Our target is a bacterial diaminobutyrate--2-oxoglutarate transaminase.

Here is its sequence: MAAGLATLRFIKEQELPERARLLGERLQHRLDALADRQDCIGDVRGLGLMVGVEIVDGREQPDRLGHIPASPRLAAQIQQECLKCGLILEVGGRHSSVIRFLPPLIITEEQVDEIIDRFSEAVQAAREALSC

And here is the starting nanobody, numbered sequentially along the chain: QVQLQESGGGLVQAGGSLRLSCAASGYLSSRQPMGWYRQAPGKEREFVAAIFGSGRTKYADSVKGRFTISRDNAKNTVYLQMNSLKPEDTAVYYCAALQSSFAGDSYWGQGTQVTVSS

Here is the predicted structure of the unmutated complex.
């Protein structure tokens, strides 16, 4: 009983759930802003600090359901460019085109911004490398 | 979330022109990729044109050189200028807010009828 209460008090005093929510919102907001500047970023979805970004080929014709085709080739290149700058991201999803962010719970606002700055540079480098 | 309403359809003779409008109600980013589709009786809905956040456009081969998609972000409206119309262009025209498959269903308007007579 006492250990459970101390753990609950620590979680509340550190405001960890609220912190994760606010940082996740910051991450998604920054990714949405990047999507406005980069047409290869199709959609951003997430829950807290677990955020996914689908990479699309904006040069291709949308399908009859109104979907812009996925770009697994560009997603893979973005992952490689991220690795070069020390950013390790997972690629997954049905078409191997979803880049997943899962930063640690203790991340700071400044580290969120740095992750997005590095990701933004990686996206640009990947597009240049593939001429797309 | 966002609702799309097409207008400007009607009956026109072959060789004529029409301009379709798609007004969005609710929030729509100025960068939102938008498109026009059409569906003739007995056929599947097909892509006609798209305009992306960068301003880049894409057209189906059957309408290149005749149709022009544009947008007016101040009016939250997307247009399809249709010139040199042919009977084969007869269809219900739909406006869409394009998305990736990751995002789920795209948003569609109700459609506006375009009829091109010989």
């Amino acid at each position: 009983m006492a250990a459970g209460l101390a753990t609950l008090r620590f979680i509340k005093e550190q405001e960890l759930p609220e912190r994760a929510r606010l940082l996740g919102e910051r991450l998604q907001h920054r990714l949405d802003a990047l999507a406005d500047r980069q047409d290869c970023i199709g959609d951003v979805r997430g829950l807290g600090l677990m955020v996914g970004v689908e990479i699309v080929d904006g040069r291709e014709q949308p399908d009859r359901l109104g979907h812009i085709p996925a770009s697994p080739r560009l997603a893979a290149q973005i992952q490689q460019e991220c690795l070069k700058c020390g950013l390790i991201l997972e690629v997954g999803g049905r078409h191997s085109s979803v880049i997943r962010f899962l930063p640690p719970l203790i991340i700071t606002e400044e580290q969120v911004d740095e992750i997005i700055d590095r990701f933004s540079e990686a996206v640009q480098a990947a597009r240049e490398a593939l001429s797309c | 979330q966002v609702q799309l309403q097409e207008s400007g359809g009607g009956l026109v003779q072959a060789g004529g022109s029409l301009r379709l409008s798609c007004a969005a109600s609710g929030y729509l980013s100025s960068r939102q990729p938008m498109g026009w589709y059409r569906q003739a009786p007995g056929k599947e809905r097909e892509f006609v044109a798209a305009i992306f956040g960068s301003g880049r456009t894409k057209y189906a081969d059957s309408v290149k050189g005749r149709f022009t998609i544009s947008r007016d972000n101040a009016k939250n409206t997307v247009y399809l200028q249709m010139n040199s119309l042919k009977p084969e262009d007869t269809a219900v025209y739909y406006c869409a807010a394009l998305q990736s498959s990751f995002a789920g269903d795209s948003y569609w308007g109700q459609g506006t009828q375009v009829t091109v007579s010989s």

All the structures and binding outcomes you will meet here are computational predictions, not measurements.

We begin with mutant S106N, and predicted target binding is greatly diminished. In the starting design, our current lead, Ser106 of CDR3 rests against the target's loop residue Gly66 and hydrogen bonds to its backbone. With asparagine, the nanobody has no reliably placed pose. A small hydroxyl group can approach a backbone closely, and the larger amide probably cannot fit the same way.

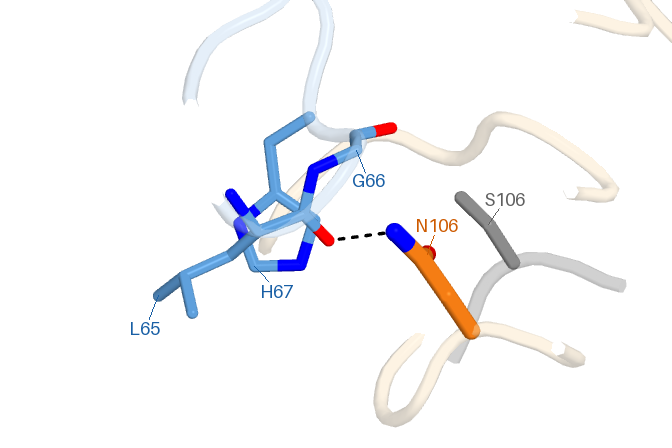
S106N beside target Leu65, Gly66 and His67, with the old side chain gray, the new one orange and target residues blue. These views use one predicted model apiece and draw its polar contacts as dashes; the text follows the consensus of the predictions, so the two can differ.

R31K/L98I/S106N leaves the nanobody a much weaker predicted binder, again without a dependable pose. In the current lead, Arg31 of CDR1 touches target Asp36, while Leu98 of CDR3 lies against target Pro62, Gly66 and Ile68. Both replacements are conservative, but S106N does comparable damage alone, so we learn little about them.

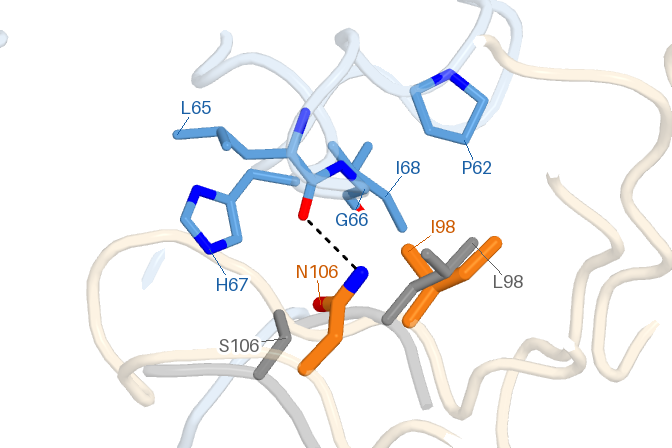
S106N and L98I with target Pro62, Leu65, Gly66, His67 and Ile68.

What K58L/S100N/D105Q produces in the model is essentially unaltered binding. Lys58 of CDR2 leans on target Gln61, whereas leucine only grazes that loop. In CDR3, Ser100 hydrogen bonds to target Glu54, and asparagine keeps the contact without the bond. Residue 105 just brushes target His67 either way. These original contacts seem dispensable, and the current lead stands.

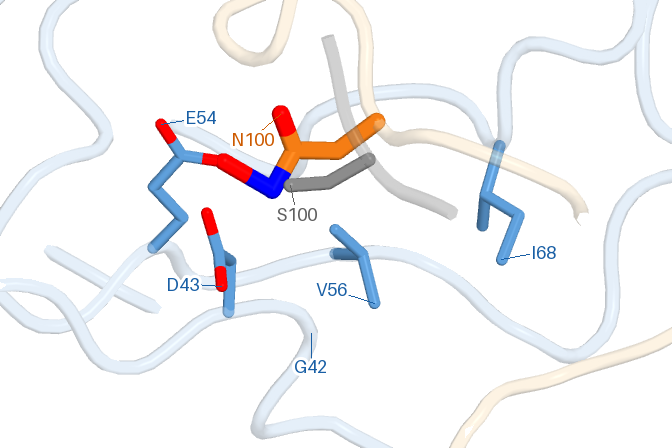
S100N among target Gly42, Asp43, Glu54, Val56 and Ile68.

Now take S54T/R56G/S106K and its predicted consequence for complex formation: a large loss. The binder's Ser54 in CDR2 hardly reaches target Asp39, but its neighbor Arg56 forms a salt bridge with that aspartate and hydrogen bonds to the backbone of target Gly58. Glycine can do neither, and lysine puts a long chain in place of the small Ser106. No convincing pose emerges, and we cannot divide the blame.

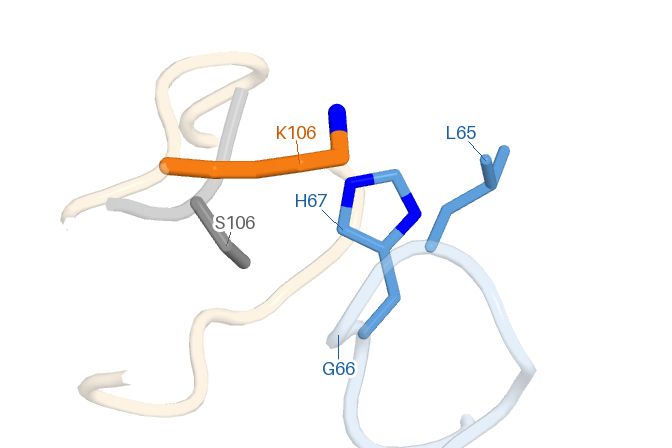
S106K next to target Leu65, Gly66 and His67.

With mutant S54A/F102L, predicted target binding is preserved. Phe102 of CDR3 lies across the target's strands, at Asp43, Arg45, Glu54 and Val98; the leucine here meets target His95 instead. The binder's Ala54 now touches target Asp36. Meanwhile its Arg56 loses both salt bridge and hydrogen bond, and its Lys58 trades target Gln61 for a bond to the Gly58 backbone. The contacts rearrange for no net benefit, so neither change is kept.

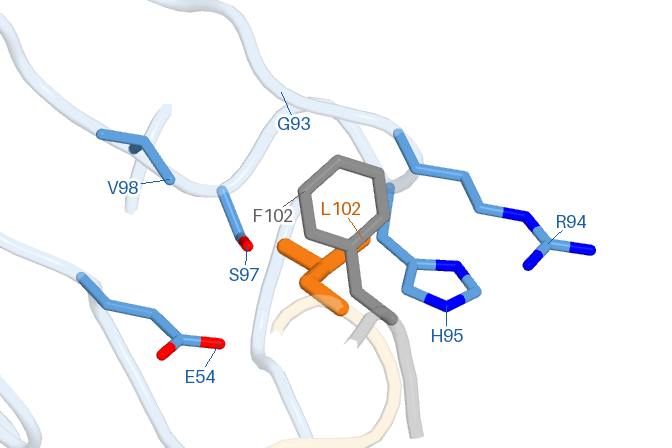
F102L near target Glu54, His95, Ser97 and Val98, with the old binder laid onto the new pose.

S54N/S101K/D105K leaves us with a binder predicted to be about equally good. The binder's Asn54 reaches target Asp36. In CDR3, Lys101 touches target His67 just as serine does, and Lys105 gives up the aspartate's faint contact with that histidine. The added positive charges find no salt bridge, which may be why they earn nothing on this acidic surface. We keep the current lead.

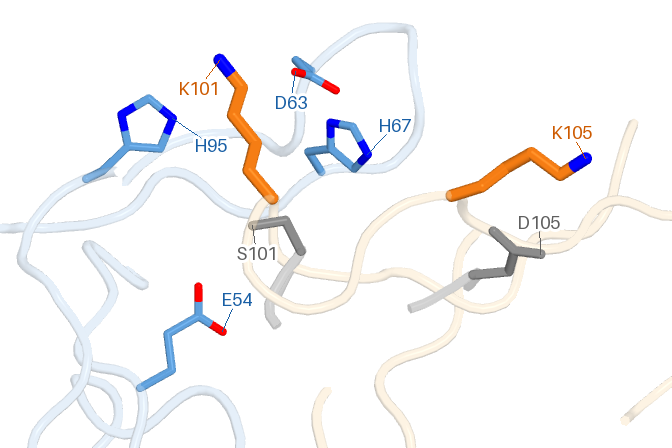
S101K and D105K with target Glu54, Asp63, His67 and His95.

What R31A/R56H/D105L produces is far weaker predicted binding, with no trustworthy pose. Alanine cuts short the side chain that reaches target Asp36, and histidine, shorter than arginine and mostly uncharged, is a poor substitute in the salt bridge to target Asp39. Since position 105 has already tolerated other residues, losing the arginines is the likelier cause, though nothing here isolates it.

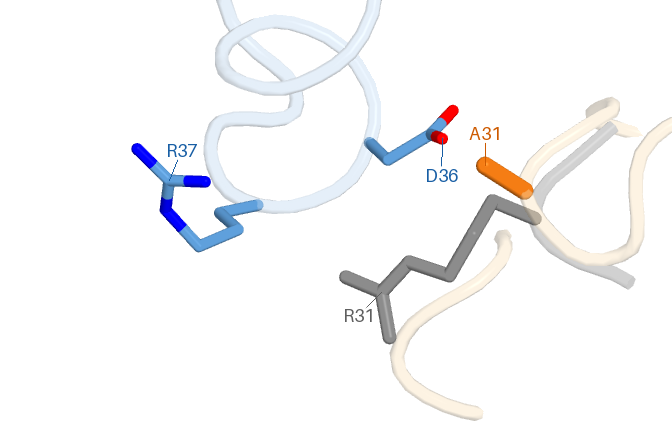
R31A near target Asp36 and Arg37, with the variant laid onto the earlier design's pose.

For R31N/P33F/S106L, the computed consequence for the complex is a large loss, and the pose is again unresolved. Arg31 gives up its charge and reach. Pro33, a compact CDR1 residue resting on target Ile68, becomes a bulky aromatic. And leucine at 106 has no hydroxyl to offer the target's Gly66 backbone. Any of these could be responsible.

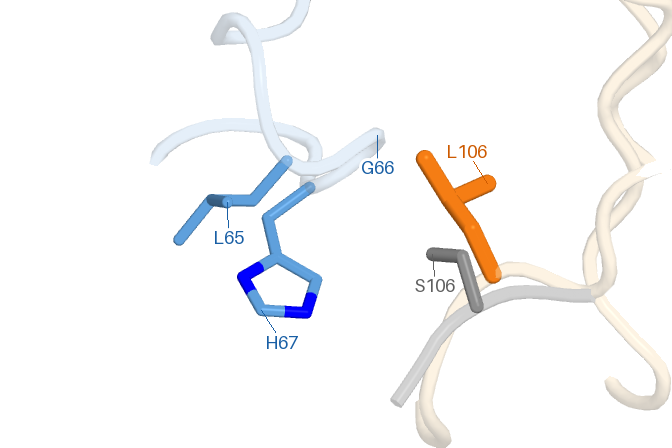
S106L beside target Leu65, Gly66 and His67, with the variant laid onto the earlier design's pose.

In mutant S29N, target binding is predicted to be preserved. Ser29 of CDR1 has no lasting contact, while asparagine hydrogen bonds to target Asp36, and the backbone of the binder's Phe102 gains a bond to target Arg45. However, the binder's Arg56 loses its bond to target Gly58 and comes near the like-charged target Arg127. Gains and losses may simply cancel, and the change is dropped.

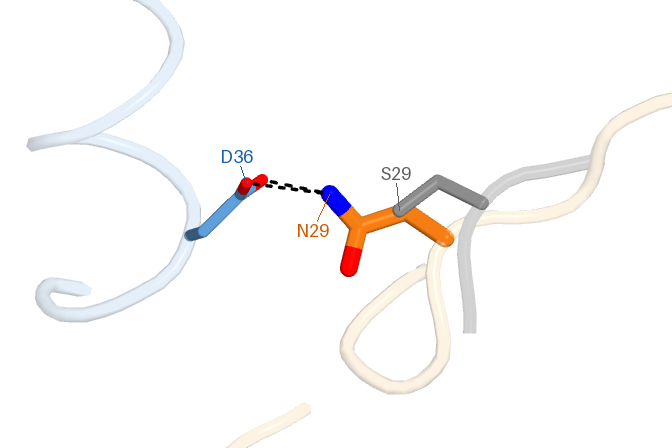
S29N and target Asp36.

K58Q/A103R leaves the nanobody about as good a binder in the prediction. The binder's Gln58 replaces the lysine's contact with target Gln61 by a hydrogen bond to the backbone of target Arg59. Ala103 of CDR3 only skims target Asp43 and Arg45. Arginine there presses against the aspartate but also approaches the other arginine, so repulsion may offset any attraction. The current lead stays.

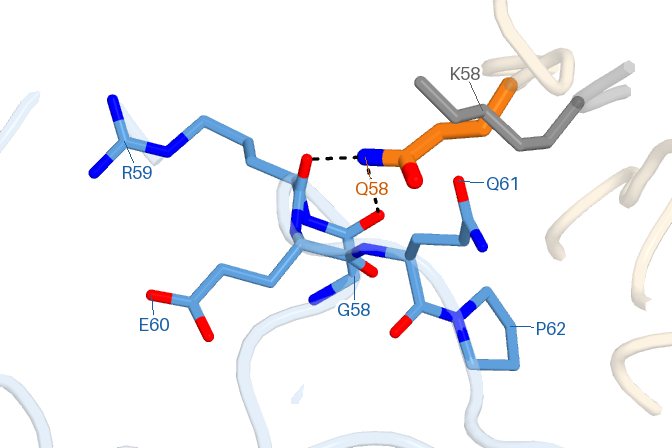
K58Q along the target loop from Gly58 to Pro62.

What K58R/G104T produces is roughly unaltered predicted binding, in a shifted pose. The binder's Arg58 hydrogen bonds to the backbones of target Gly58 and Glu60, while Thr104 in CDR3 loses the glycine's backbone bond to target His67. The binder's Tyr37, Tyr59 and Gln99 gain contacts along that same target loop, but Ser100 and Phe102 let go of target Glu54, and Arg56 loses its bond to target Gly58. It looks like an even trade, and we do not carry it forward.

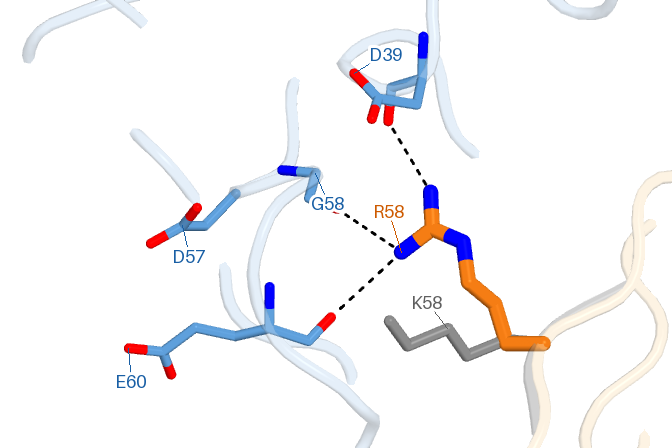
K58R with target Asp39, Asp57, Gly58 and Glu60, with the old binder laid onto the new pose.

Next, R56Q, and its predicted consequence for complex formation: a loss. Glutamine can still hydrogen bond, but it cannot form the arginine's salt bridge to target Asp39, and the model no longer settles on a pose. Because this change comes alone, we can say that position 56 matters in the current lead, plausibly through how it meets that aspartate.

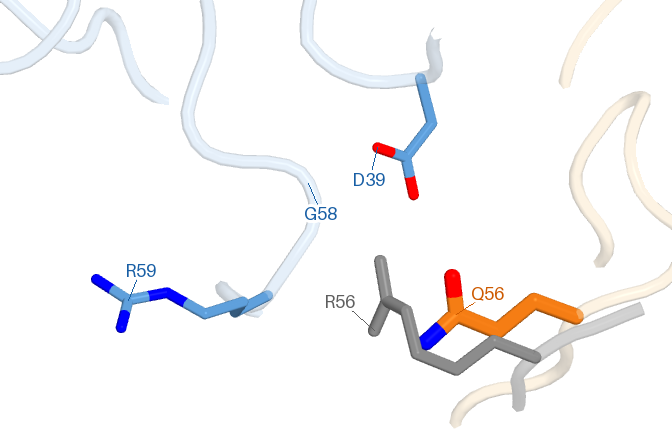
R56Q near target Asp39, Gly58 and Arg59.

With mutant R56N/F102L, predicted target binding is enhanced. Asn56 replaces the salt bridge with a hydrogen bond to target Asp39, so a positive charge here is not indispensable. Leu102, in place of the broadly contacting phenylalanine, lies against target Glu54 and bonds to it through the backbone. The binder's Ser54 also gains a backbone bond with target Asp39, and its Ser100 meets target Gly42.

F102L brought no gain alongside S54A, and asparagine is untested alone, so the credit belongs to the pair. Perhaps the shorter side chains let both loops settle together. This design becomes the current lead.

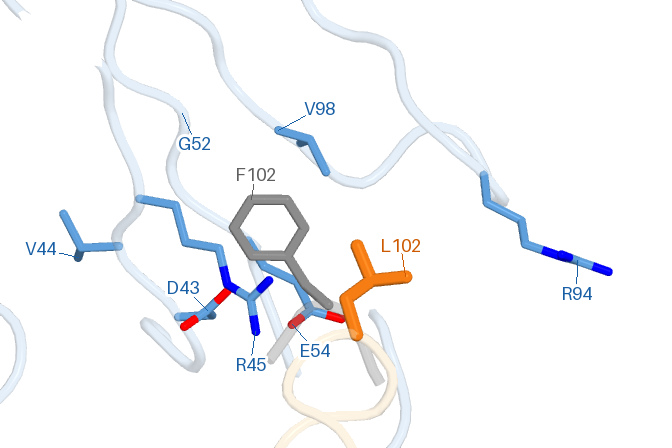
F102L among target Asp43, Val44, Arg45, Gly52, Glu54 and Val98.

S29Y/F52L/G55R leaves the nanobody a much stronger predicted binder. Where Ser29 has no steady partner, tyrosine lies against target Arg45 and hydrogen bonds to the backbone of target Val44. In CDR2, Phe52 touches target Asp39, Gly58 and Ile68; leucine keeps Ile68 and moves to Gly42. Arg55 reaches the target's helix at Asp36, where glycine offers nothing.

Around them, the binder's Arg31 shifts from target Asp36 to a salt bridge with target Asp32, its Gln32 bonds to target Arg45, and its Ser54 releases target Asp39. The wider hold on helix and strand probably helps, though we cannot single out one change. All three enter the current lead.

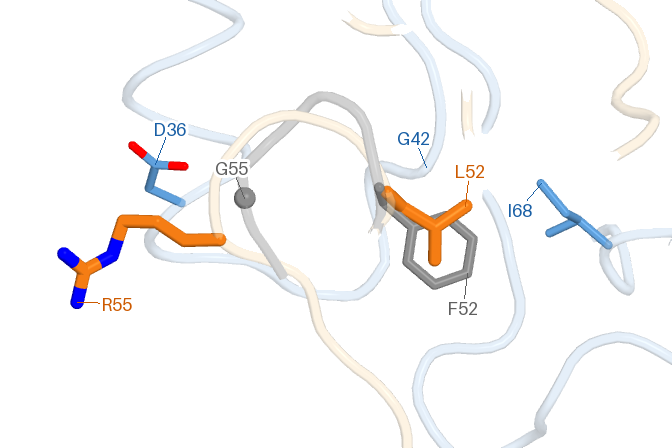
F52L and G55R with target Asp36, Gly42 and Ile68, with the old binder laid onto the new pose.

What Y59G/L102V produces is weaker modelled binding. The binder's residue 59, in CDR2, scarcely meets target Gln61 as either tyrosine or glycine. Leu102, however, is by now nestled against target Asp43 to Arg45, Gly52 to Glu54, and Val98, and valine holds none of these. The binder's Ser106 also eases away from target Gly66. Valine, shorter and branched near the backbone, probably cannot fill the site, although glycine at 59 might loosen the nanobody too. We keep the current lead.

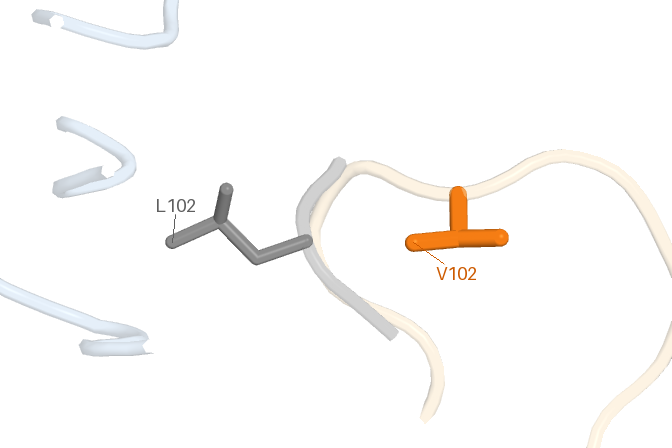
L102V, with the old binder laid onto the new pose and no target residue close enough to be drawn.

Consider Q32R and its computed consequence for the complex: a gain. The binder's Gln32 in CDR1 hydrogen bonds to target Arg45, yet the arginine replacing it has no stable target contact. Its neighbors adjust: Tyr29 swaps its bond to target Val44 for contact and a hydrogen bond with Asp43, and Arg31 reaches Val44. Framework Trp108 loses touch with target Gly66. The benefit may be indirect, as the contacts do not clearly explain it. Q32R joins the current lead.

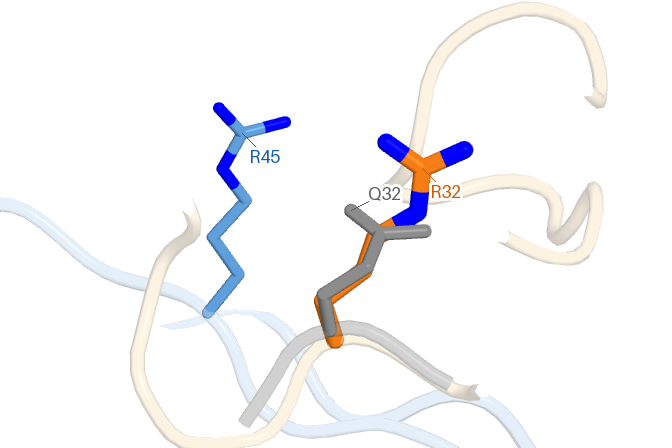
Q32R and target Arg45.

In mutant R55Q/S101N/S106R, predicted target binding is diminished. Gln55 still touches target Asp36, but without a complementary charge. Asn101 keeps the serine's hydrogen bonds to target Glu54 and adds one to Ser97. Arg106 retains the bond that Ser106 now makes to the backbone of target Leu65, and rests on Leu65 and Gly66. The binder's Arg31 gains a bond to the backbone of target Asp32 but leaves Val44, and Leu102 leaves target Arg45. The lost charge or the bulk at 106 could be at fault, but the contacts do not decide it. These changes are set aside.

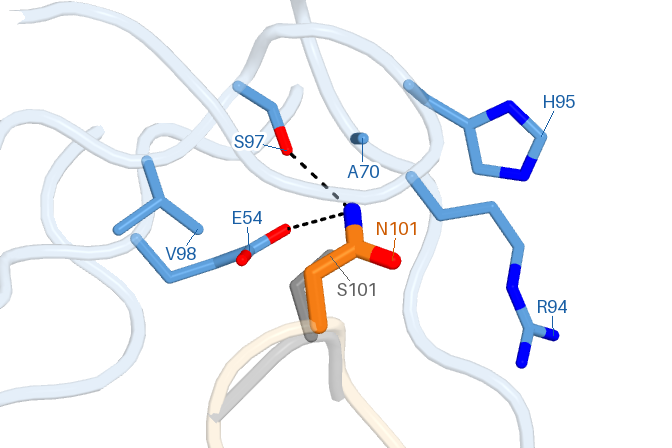
S101N near target Glu54, His95, Ser97 and Val98.

The best design overall therefore carries S29Y/Q32R/F52L/G55R/R56N/F102L. It is predicted to bind far better than the starting nanobody, with a confidently modelled interface.

Its sequence is: QVQLQESGGGLVQAGGSLRLSCAASGYLYSRRPMGWYRQAPGKEREFVAAILGSRNTKYADSVKGRFTISRDNAKNTVYLQMNSLKPEDTAVYYCAALQSSLAGDSYWGQGTQVTVSS

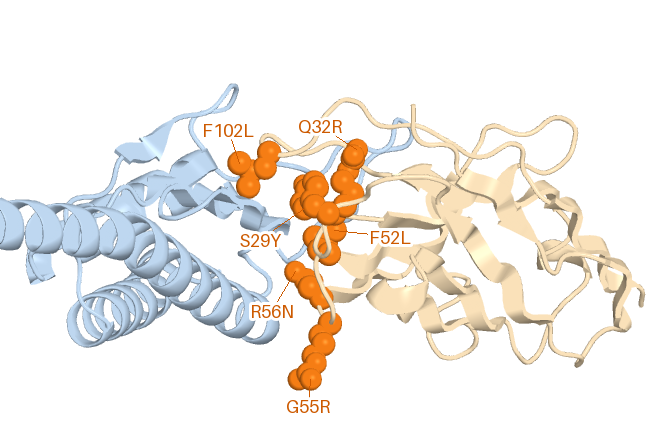
The whole final complex, with the target pale blue, the binder pale orange and side chains that differ from the start as orange spheres.

So what does this target want from a binder? On its strands, the predictions favor a hydrophobic side chain with enough reach at binder position 102, leucine in the best design. Around it, Tyr29 and Ser100 hydrogen bond to target Asp43, Ser101 bonds to target Glu54, and Leu52 covers target Gly42 and Ile68. At the acidic helix, they favor positive charge, with Arg31 pairing with target Asp32 and Asp36 and Arg55 lying against Asp36. Position 56 seems to need a suitable polar partner for target Asp39: arginine, or asparagine together with Leu102. Arginine is also favored at binder position 32, despite having no steady contact.

The target's loop from Gln61 to Ile68 is held by the binder's Pro33, Tyr37, Phe47, Leu98, Gln99, Ser106 and Trp108, through nonpolar contact and backbone hydrogen bonds. Here the predictions favor a small serine at 106, since every design with something larger fares worse, although only asparagine is tested alone.

They argue against glutamine at 56 and, less certainly because these come with other changes, against glycine or histidine there, valine at 102, and replacing Arg31. Binder positions 54, 58 and 105 look tolerant in the starting design, but adding a charge or a hydrogen bond is not in itself enough to improve predicted binding.